Mutations in a nanobody designed against an NfeD-like protein

Target, an NfeD-like C-terminal domain-containing protein from Cyanobacteriota: MTNTLATPKRITLFDHPGIAEVVRVISSTERGRVKFKASFWPARFYHPSQSDDCVLPTEQVTVVGIDGITLLVMPIHASAQIA

Starting nanobody (VHH): QVKLEESGGGLVQAGGSLRLSCAASGSVSRIAAVGWFRQAPGKEREFVADILLVLNSTYYADSVKGRFTIYRDNYKNTVYLQMNSLKPEDTAVYYCNARVYGTTDEYWGQGTQVTVSS

Predicted starting complex, target first:
Amino acid sequence: MTNTLATPKRITLFDHPGIAEVVRVISSTERGRVKFKASFWPARFYHPSQSDDCVLPTEQVTVVGIDGITLLVMPIHASAQIA
Amino acid sequence: QVKLEESGGGLVQAGGSLRLSCAASGSVSRIAAVGWFRQAPGKEREFVADILLVLNSTYYADSVKGRFTIYRDNYKNTVYLQMNSLKPEDTAVYYCNARVYGTTDEYWGQGTQVTVSS
């Protein structure tokens, strides 16, 4: 019996990640908002269960996919956080 | 289409190590992410580890951080889960899961049993 796959979501991952600017805080428990490609989008972490972090307005995130209209993001991979 | 085949499970004493393999075939260039999940008897399937291939970024459940390592070998189209310092609570069937770029499709392997005895 295959009851429920762990979080079977209808996400789409991008082969070319983008960069977005945070305009409303993103945390492990609440999605925020980012400016991406001249539009504003709801955004949540790709793996929120791993994130004690939040990302504050003006900081940047990597956009790795989308779930419906919600962008899936992660903190900038290579740098120490400036904020 | 992607097919996944897990291997490397078995019986091991607490404190021991195992390495699980998730070998992919088919449209392997389209694989965006590979994850490991586990399910113990009477429990729901839970997340263990994930690697997002475009950024080579890794993620772990809190219960396995510092003990398990997920990594890939591009030459063999295989993702590994190195499991060290195994505990009886790690006993479960381990499944690998792959997600493909540009779609909502995901693929699961058949699972491999890991049993940790005290």

The modelled site comprised target loop residues in the stretches R10 to P17 and Y46 to D53, together with strand residues including V64 and M74. Initially, nanobody CDR3 lay along the first stretch, while CDR2 met the second stretch, P17 and the strand residues. Numbering runs sequentially along each chain, without an antibody scheme, and residues below belong to the nanobody unless marked as the target's. All structures and effects were predicted, and none was measured. Each variant was made from, and compared with, the parent sequence, meaning the best design up to that point.

(1) A33S altered a CDR1 alanine that only grazed target L13 and Y46. The mutation was predicted to be advantageous and was carried forward. Serine made equally faint contact. Elsewhere, R99 exchanged its hydrogen bond to target Y46 for packing against target I11 and L13, and framework F37 reached target T7. The gain may have been indirect, since the serine's own contacts did not explain it.

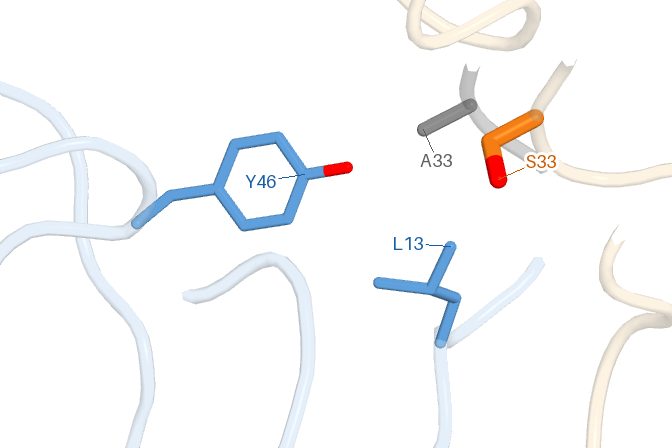
A33S beside target L13 and Y46, with the old side chain in gray, the new one in orange and target residues in blue. In every panel, a dashed line is a polar contact in that particular model; the description keeps to bonds found in a majority of the models.

(2) L52Y replaced a CDR2 leucine lying against target L13, Y46 and V64. Predicted affinity decreased sharply. Tyrosine hydrogen-bonded to the backbone of target F14 and packed against target P17, V64 and M74, while L55 lost target M74. The ring had left target L13 and Y46, which the small S33 presumably could not cover in its place.

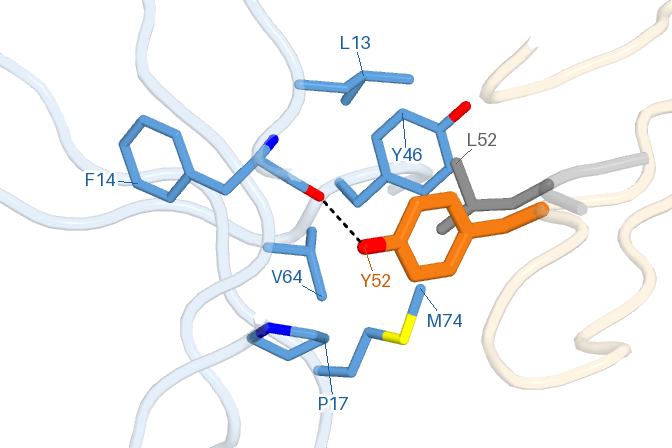
L52Y with target L13, F14, P17, Y46, V64 and M74.

(3) Y101L removed a CDR3 ring that rested on target F14 and D15. The model rated this variant less likely to bind. Leucine retained only target D15, suggesting that the lost contact with the phenylalanine mattered in this parent sequence.

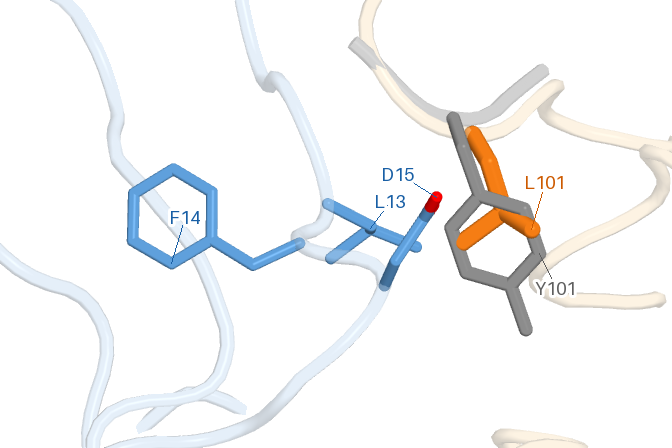
Y101L with target L13, F14 and D15.

(4) V54F enlarged a CDR2 residue in contact with target P17 and was predicted to impair binding. Phenylalanine reached no new partner, the nanobody shifted, and L55 and Y59 lost target M74 and Y46, respectively. The ring was probably too bulky for this position.

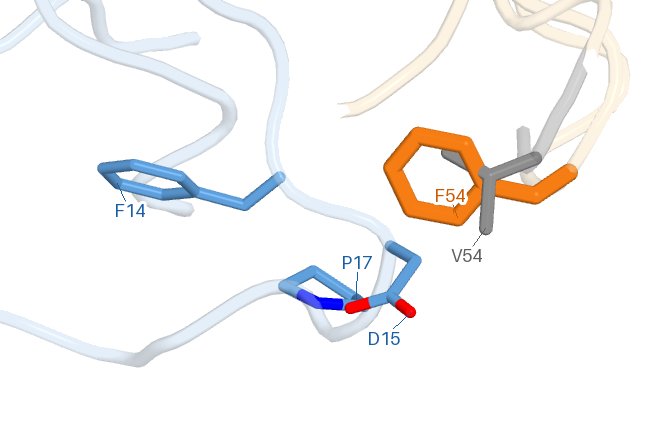
V54F with target F14, D15 and P17.

(5) V100L changed a CDR3 residue with no consistent target contact. It was predicted to be tolerated, and the parent sequence stayed unchanged. Leucine also remained clear of the target, which would explain the lack of effect.

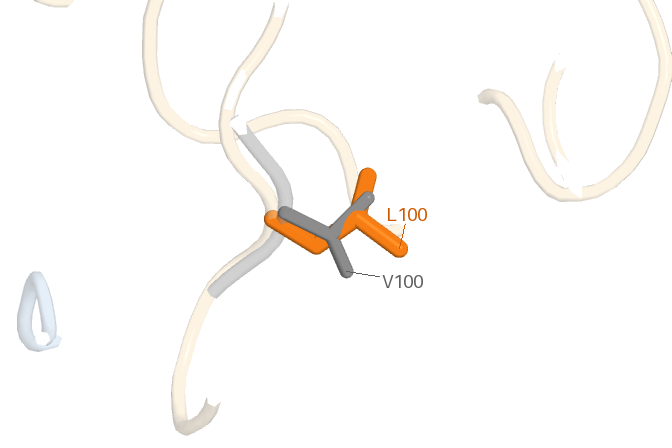
V100L, with no target residue near enough to draw.

(6) S33F/L52Y/Y101L combined a new CDR1 mutation with two tested earlier. S33 had skimmed target L13 and Y46, L52 had packed against both and target V64, and Y101 had met target F14 and D15. The combination was predicted to boost binding greatly and became the parent sequence. In a shifted pose, F33 contacted target L13, Y46, V64 and M74, Y52 covered target P17, V64 and M74, and L101 touched target D15. R30 gained a salt bridge to target D15, and framework F47 reached target P48.

Because L52Y and Y101L had each been predicted to be damaging alone, their effects evidently depended on context. F33 plausibly filled the hydrophobic surface that Y52 vacated, although S33F was not tested separately.

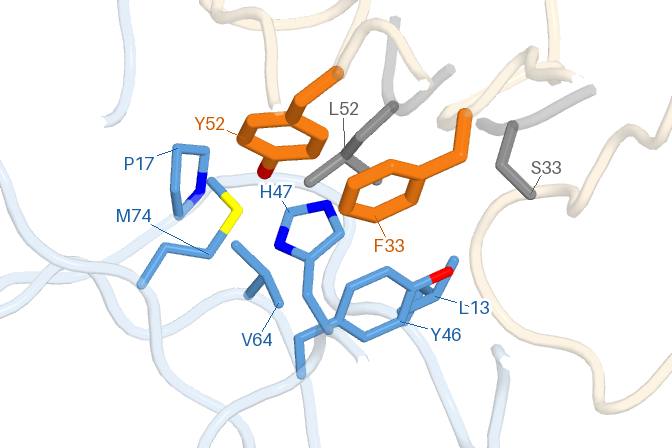
L52Y and S33F with target L13, P17, Y46, H47, V64 and M74.

(7) A32G removed a CDR1 methyl group that by now made only marginal contact with target L13. Predicted affinity increased, and the mutation was kept. Glycine added no contact itself, but R99 and L101 packed against target L13, with L101 leaving target D15, and T103 formed a backbone hydrogen bond to that same leucine. The extra room or flexibility may have let CDR3 settle along the target loop.

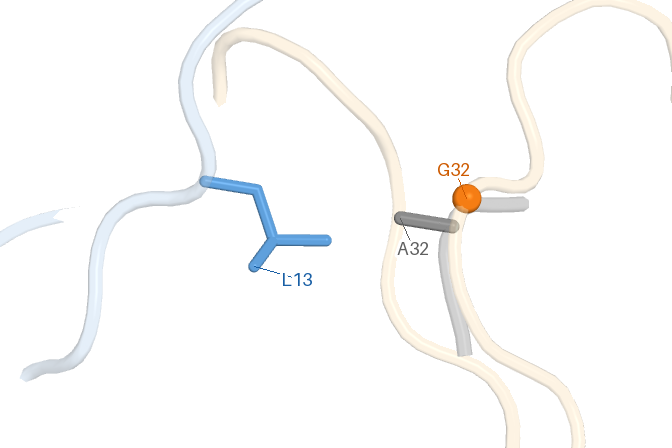
A32G beside target L13.

(8) F33L/V54S/R99L involved all three CDRs. F33 had spanned target L13, Y46, V64 and M74, V54 had met target P17, and R99 had lain against target I11 and L13. The set was predicted to be severely damaging. L33 kept only target Y46, S54 scarcely reached target P17, and L99 kept only target L13. The pose moved and T103 lost its backbone bond. Reduced nonpolar coverage was a likely cause, but no single mutation could be blamed.

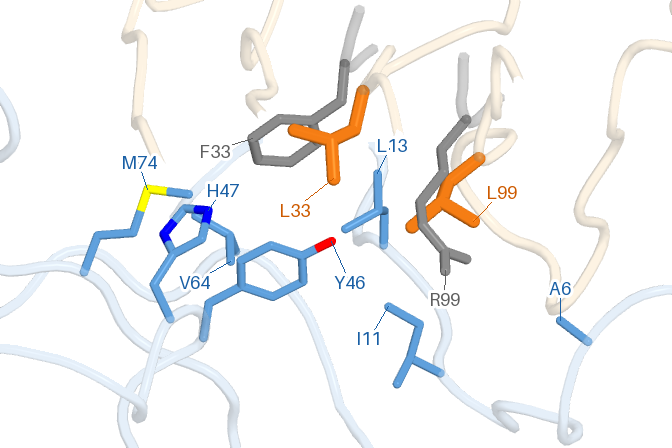
F33L and R99L with target A6, I11, L13, Y46, H47, V64 and M74.

(9) D50E/Y59V/G102L altered two CDR2 residues that packed against target H47, with D50 also hydrogen-bonding to it, and a CDR3 glycine bonded through its backbone to target L13. By the model, this variant was far less likely to bind. L102 preserved the backbone bond and added contact with target F14 and D15. However, E50 only brushed target Y46 and H47, and V59 left the histidine. Losing the hold on target H47 may have outweighed the added packing, though the mutations were not separated.

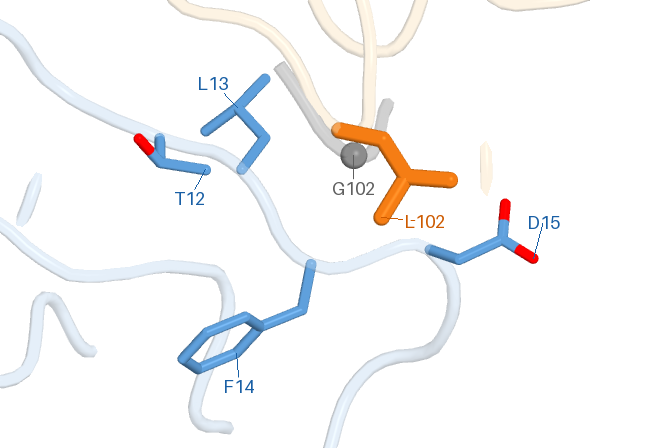
G102L with target T12, L13, F14 and D15.

(10) V100I modified a valine at the fringe of target L13. Predicted affinity was essentially unchanged, and valine was retained. Isoleucine was just as peripheral, consistent with this side chain contributing little to the interface.

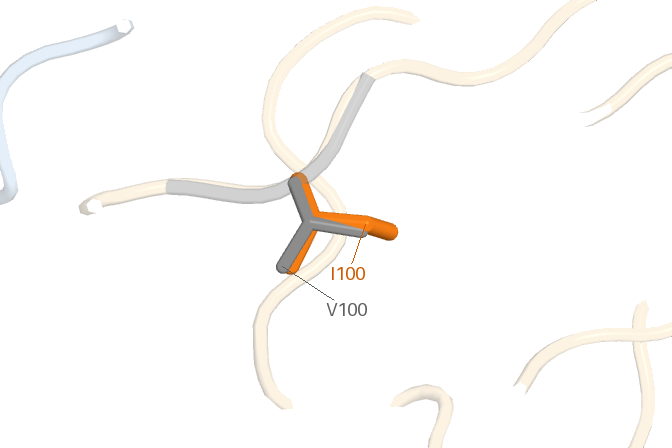
V100I, with no target residue within drawing range.

(11) D50N neutralized the aspartate that packed against and hydrogen-bonded to target H47. It was predicted to diminish binding. Despite its similar size, asparagine lost the bond and made only slight contact with target Y46 and H47. Framework D62 also left target Q50 and approached the like-charged target D52. The carboxylate was probably a better acceptor for the histidine than the amide.

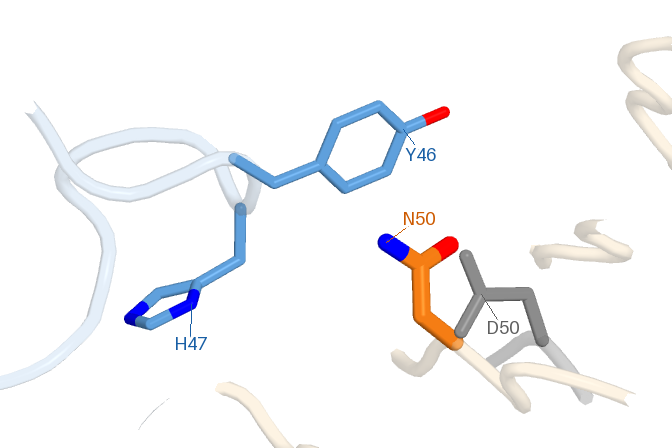
D50N with target Y46 and H47.

(12) D50T/L55V/T104R changed the aspartate bonded to target H47, a CDR2 leucine on target P17 and a CDR3 threonine on target T12. A large decrease in affinity was predicted. The pose shifted, T50 touched target H47 without a hydrogen bond, and V55 had no stable partner. R104 contacted target T12 and R10, bringing positive charges together. The lost bond, lost packing and repulsion could each have contributed.

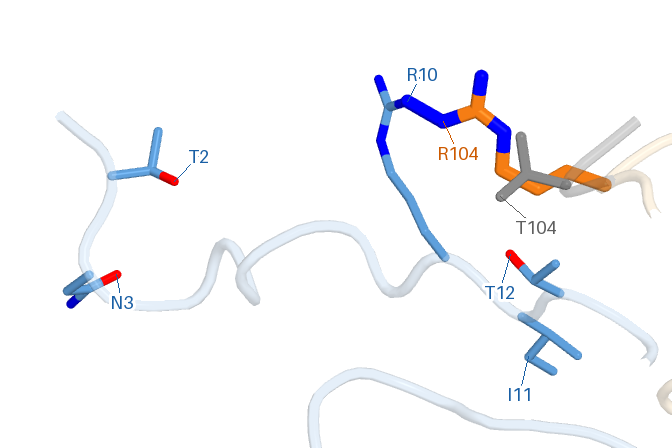
T104R with target T2, N3, R10, I11 and T12.

(13) T104V exchanged a hydroxyl for a methyl group in the residue resting on target T12. The model predicted no appreciable change, and threonine stayed. The similarly shaped valine kept the contact, suggesting that the hydroxyl was dispensable.

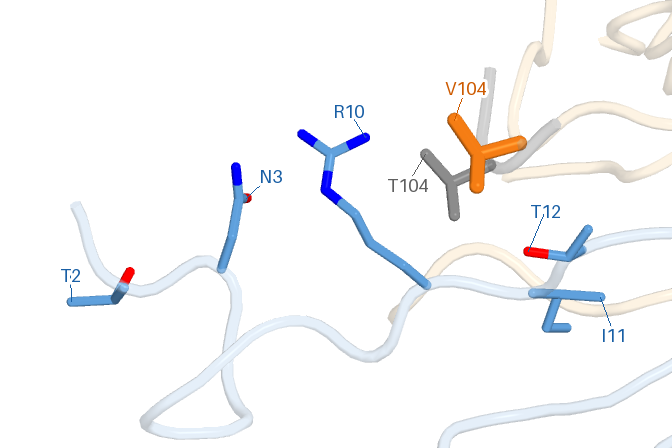
T104V with target T2, N3, R10, I11 and T12.

(14) Y59F removed the hydroxyl from the ring lying against target H47. This was predicted to be tolerated but was not adopted. Phenylalanine packed in the same way, so the ring appeared to supply the useful interaction.

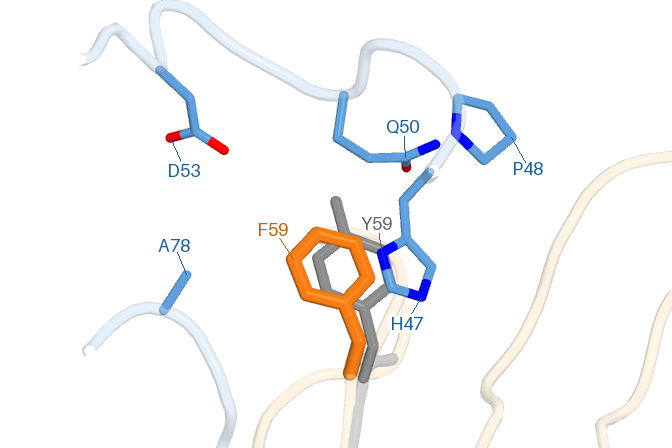
Y59F with target H47, P48, Q50, D53 and A78.

(15) Y59G removed the whole side chain from that contact with target H47. The mutation was predicted to be damaging. Glycine hardly reached the histidine, and F47 lost target P48. Together with the phenylalanine result, this suggested that the ring supported packing along this target loop.

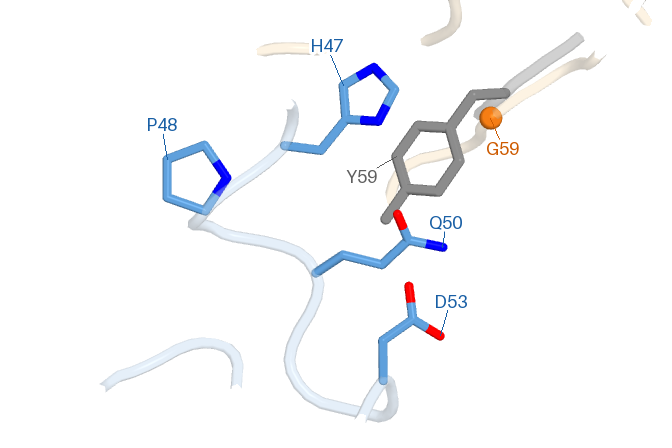
Y59G with target H47, P48, Q50 and D53.

(16) F33A/L101Y/G102N replaced the ring spanning target L13, Y46, V64 and M74, along with the leucine packed against target L13 and the glycine bonded to its backbone. These mutations were predicted to impair binding heavily. N102 kept the backbone bond and hydrogen-bonded to both the side chain and backbone of target D15, which Y101 also touched. But A33 only grazed target L13 and Y46, the pose shifted, and the R30 salt bridge disappeared. The new polar contacts apparently could not offset these losses, although individual effects remained unresolved.

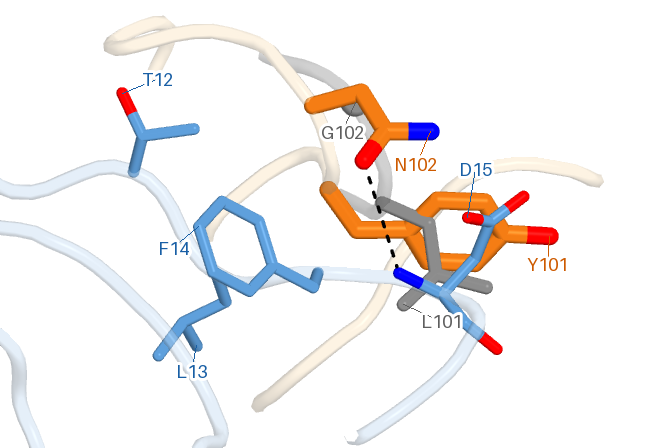
G102N and L101Y with target T12, L13, F14 and D15.

(17) D105S removed a charge from a CDR3 position without a persistent target contact. The predicted effect was neutral, and aspartate was retained. Serine found no partner either, as expected for a position outside the interface.

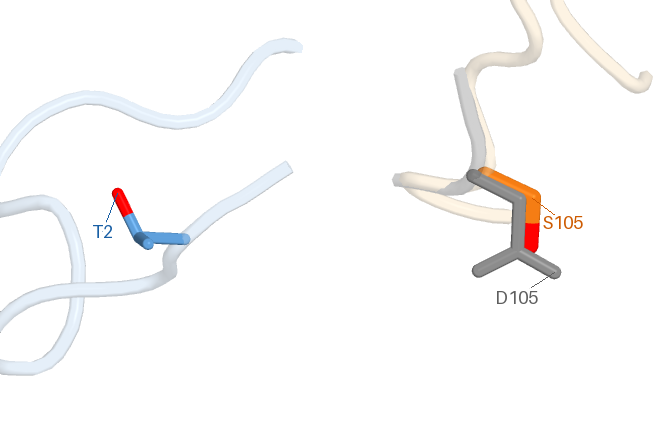
D105S near target T2.

The best design was variant 7, which differed from the start by A32G/A33F/L52Y/Y101L. It was predicted to be far more likely to bind, and its interface was modelled with confidence.

Final nanobody: QVKLEESGGGLVQAGGSLRLSCAASGSVSRIGFVGWFRQAPGKEREFVADIYLVLNSTYYADSVKGRFTIYRDNYKNTVYLQMNSLKPEDTAVYYCNARVLGTTDEYWGQGTQVTVSS

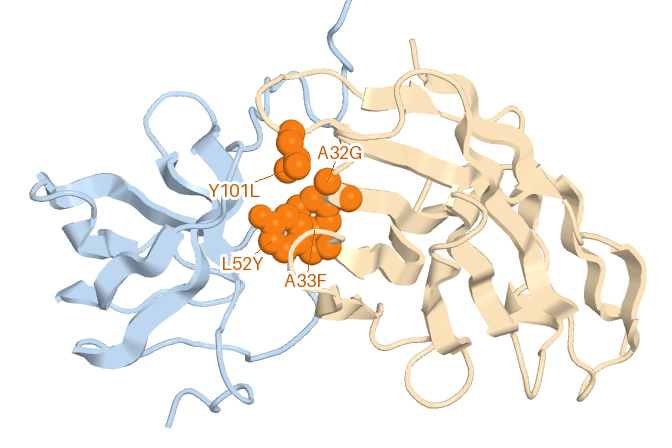
The final complex, with the target in pale blue, the nanobody in pale orange and side chains differing from the start as orange spheres.

Overall, the predictions favored broad coverage of target L13, P17, Y46, V64 and M74 by F33 and Y52 together, with V54 and L55 beside the proline. At target H47, they favored aspartate at position 50 and an aromatic ring, either tyrosine or phenylalanine, at 59, with F47 alongside. Glycine was preferred to alanine at 32, accompanying backbone bonds from G102 and T103 to target L13 and packing by R99 and L101. R30 supplied a complementary charge for target D15. Positions 100, 104 and 105 tolerated the modest single mutations tested.

The predictions argued against a bulky ring at 54, loss of the carboxylate at 50 or the ring at 59, and introducing L52Y or Y101L alone beside a small residue at 33. Shrinking F33 and placing a positive charge near target R10 also looked unfavorable, though both were tested only alongside other mutations.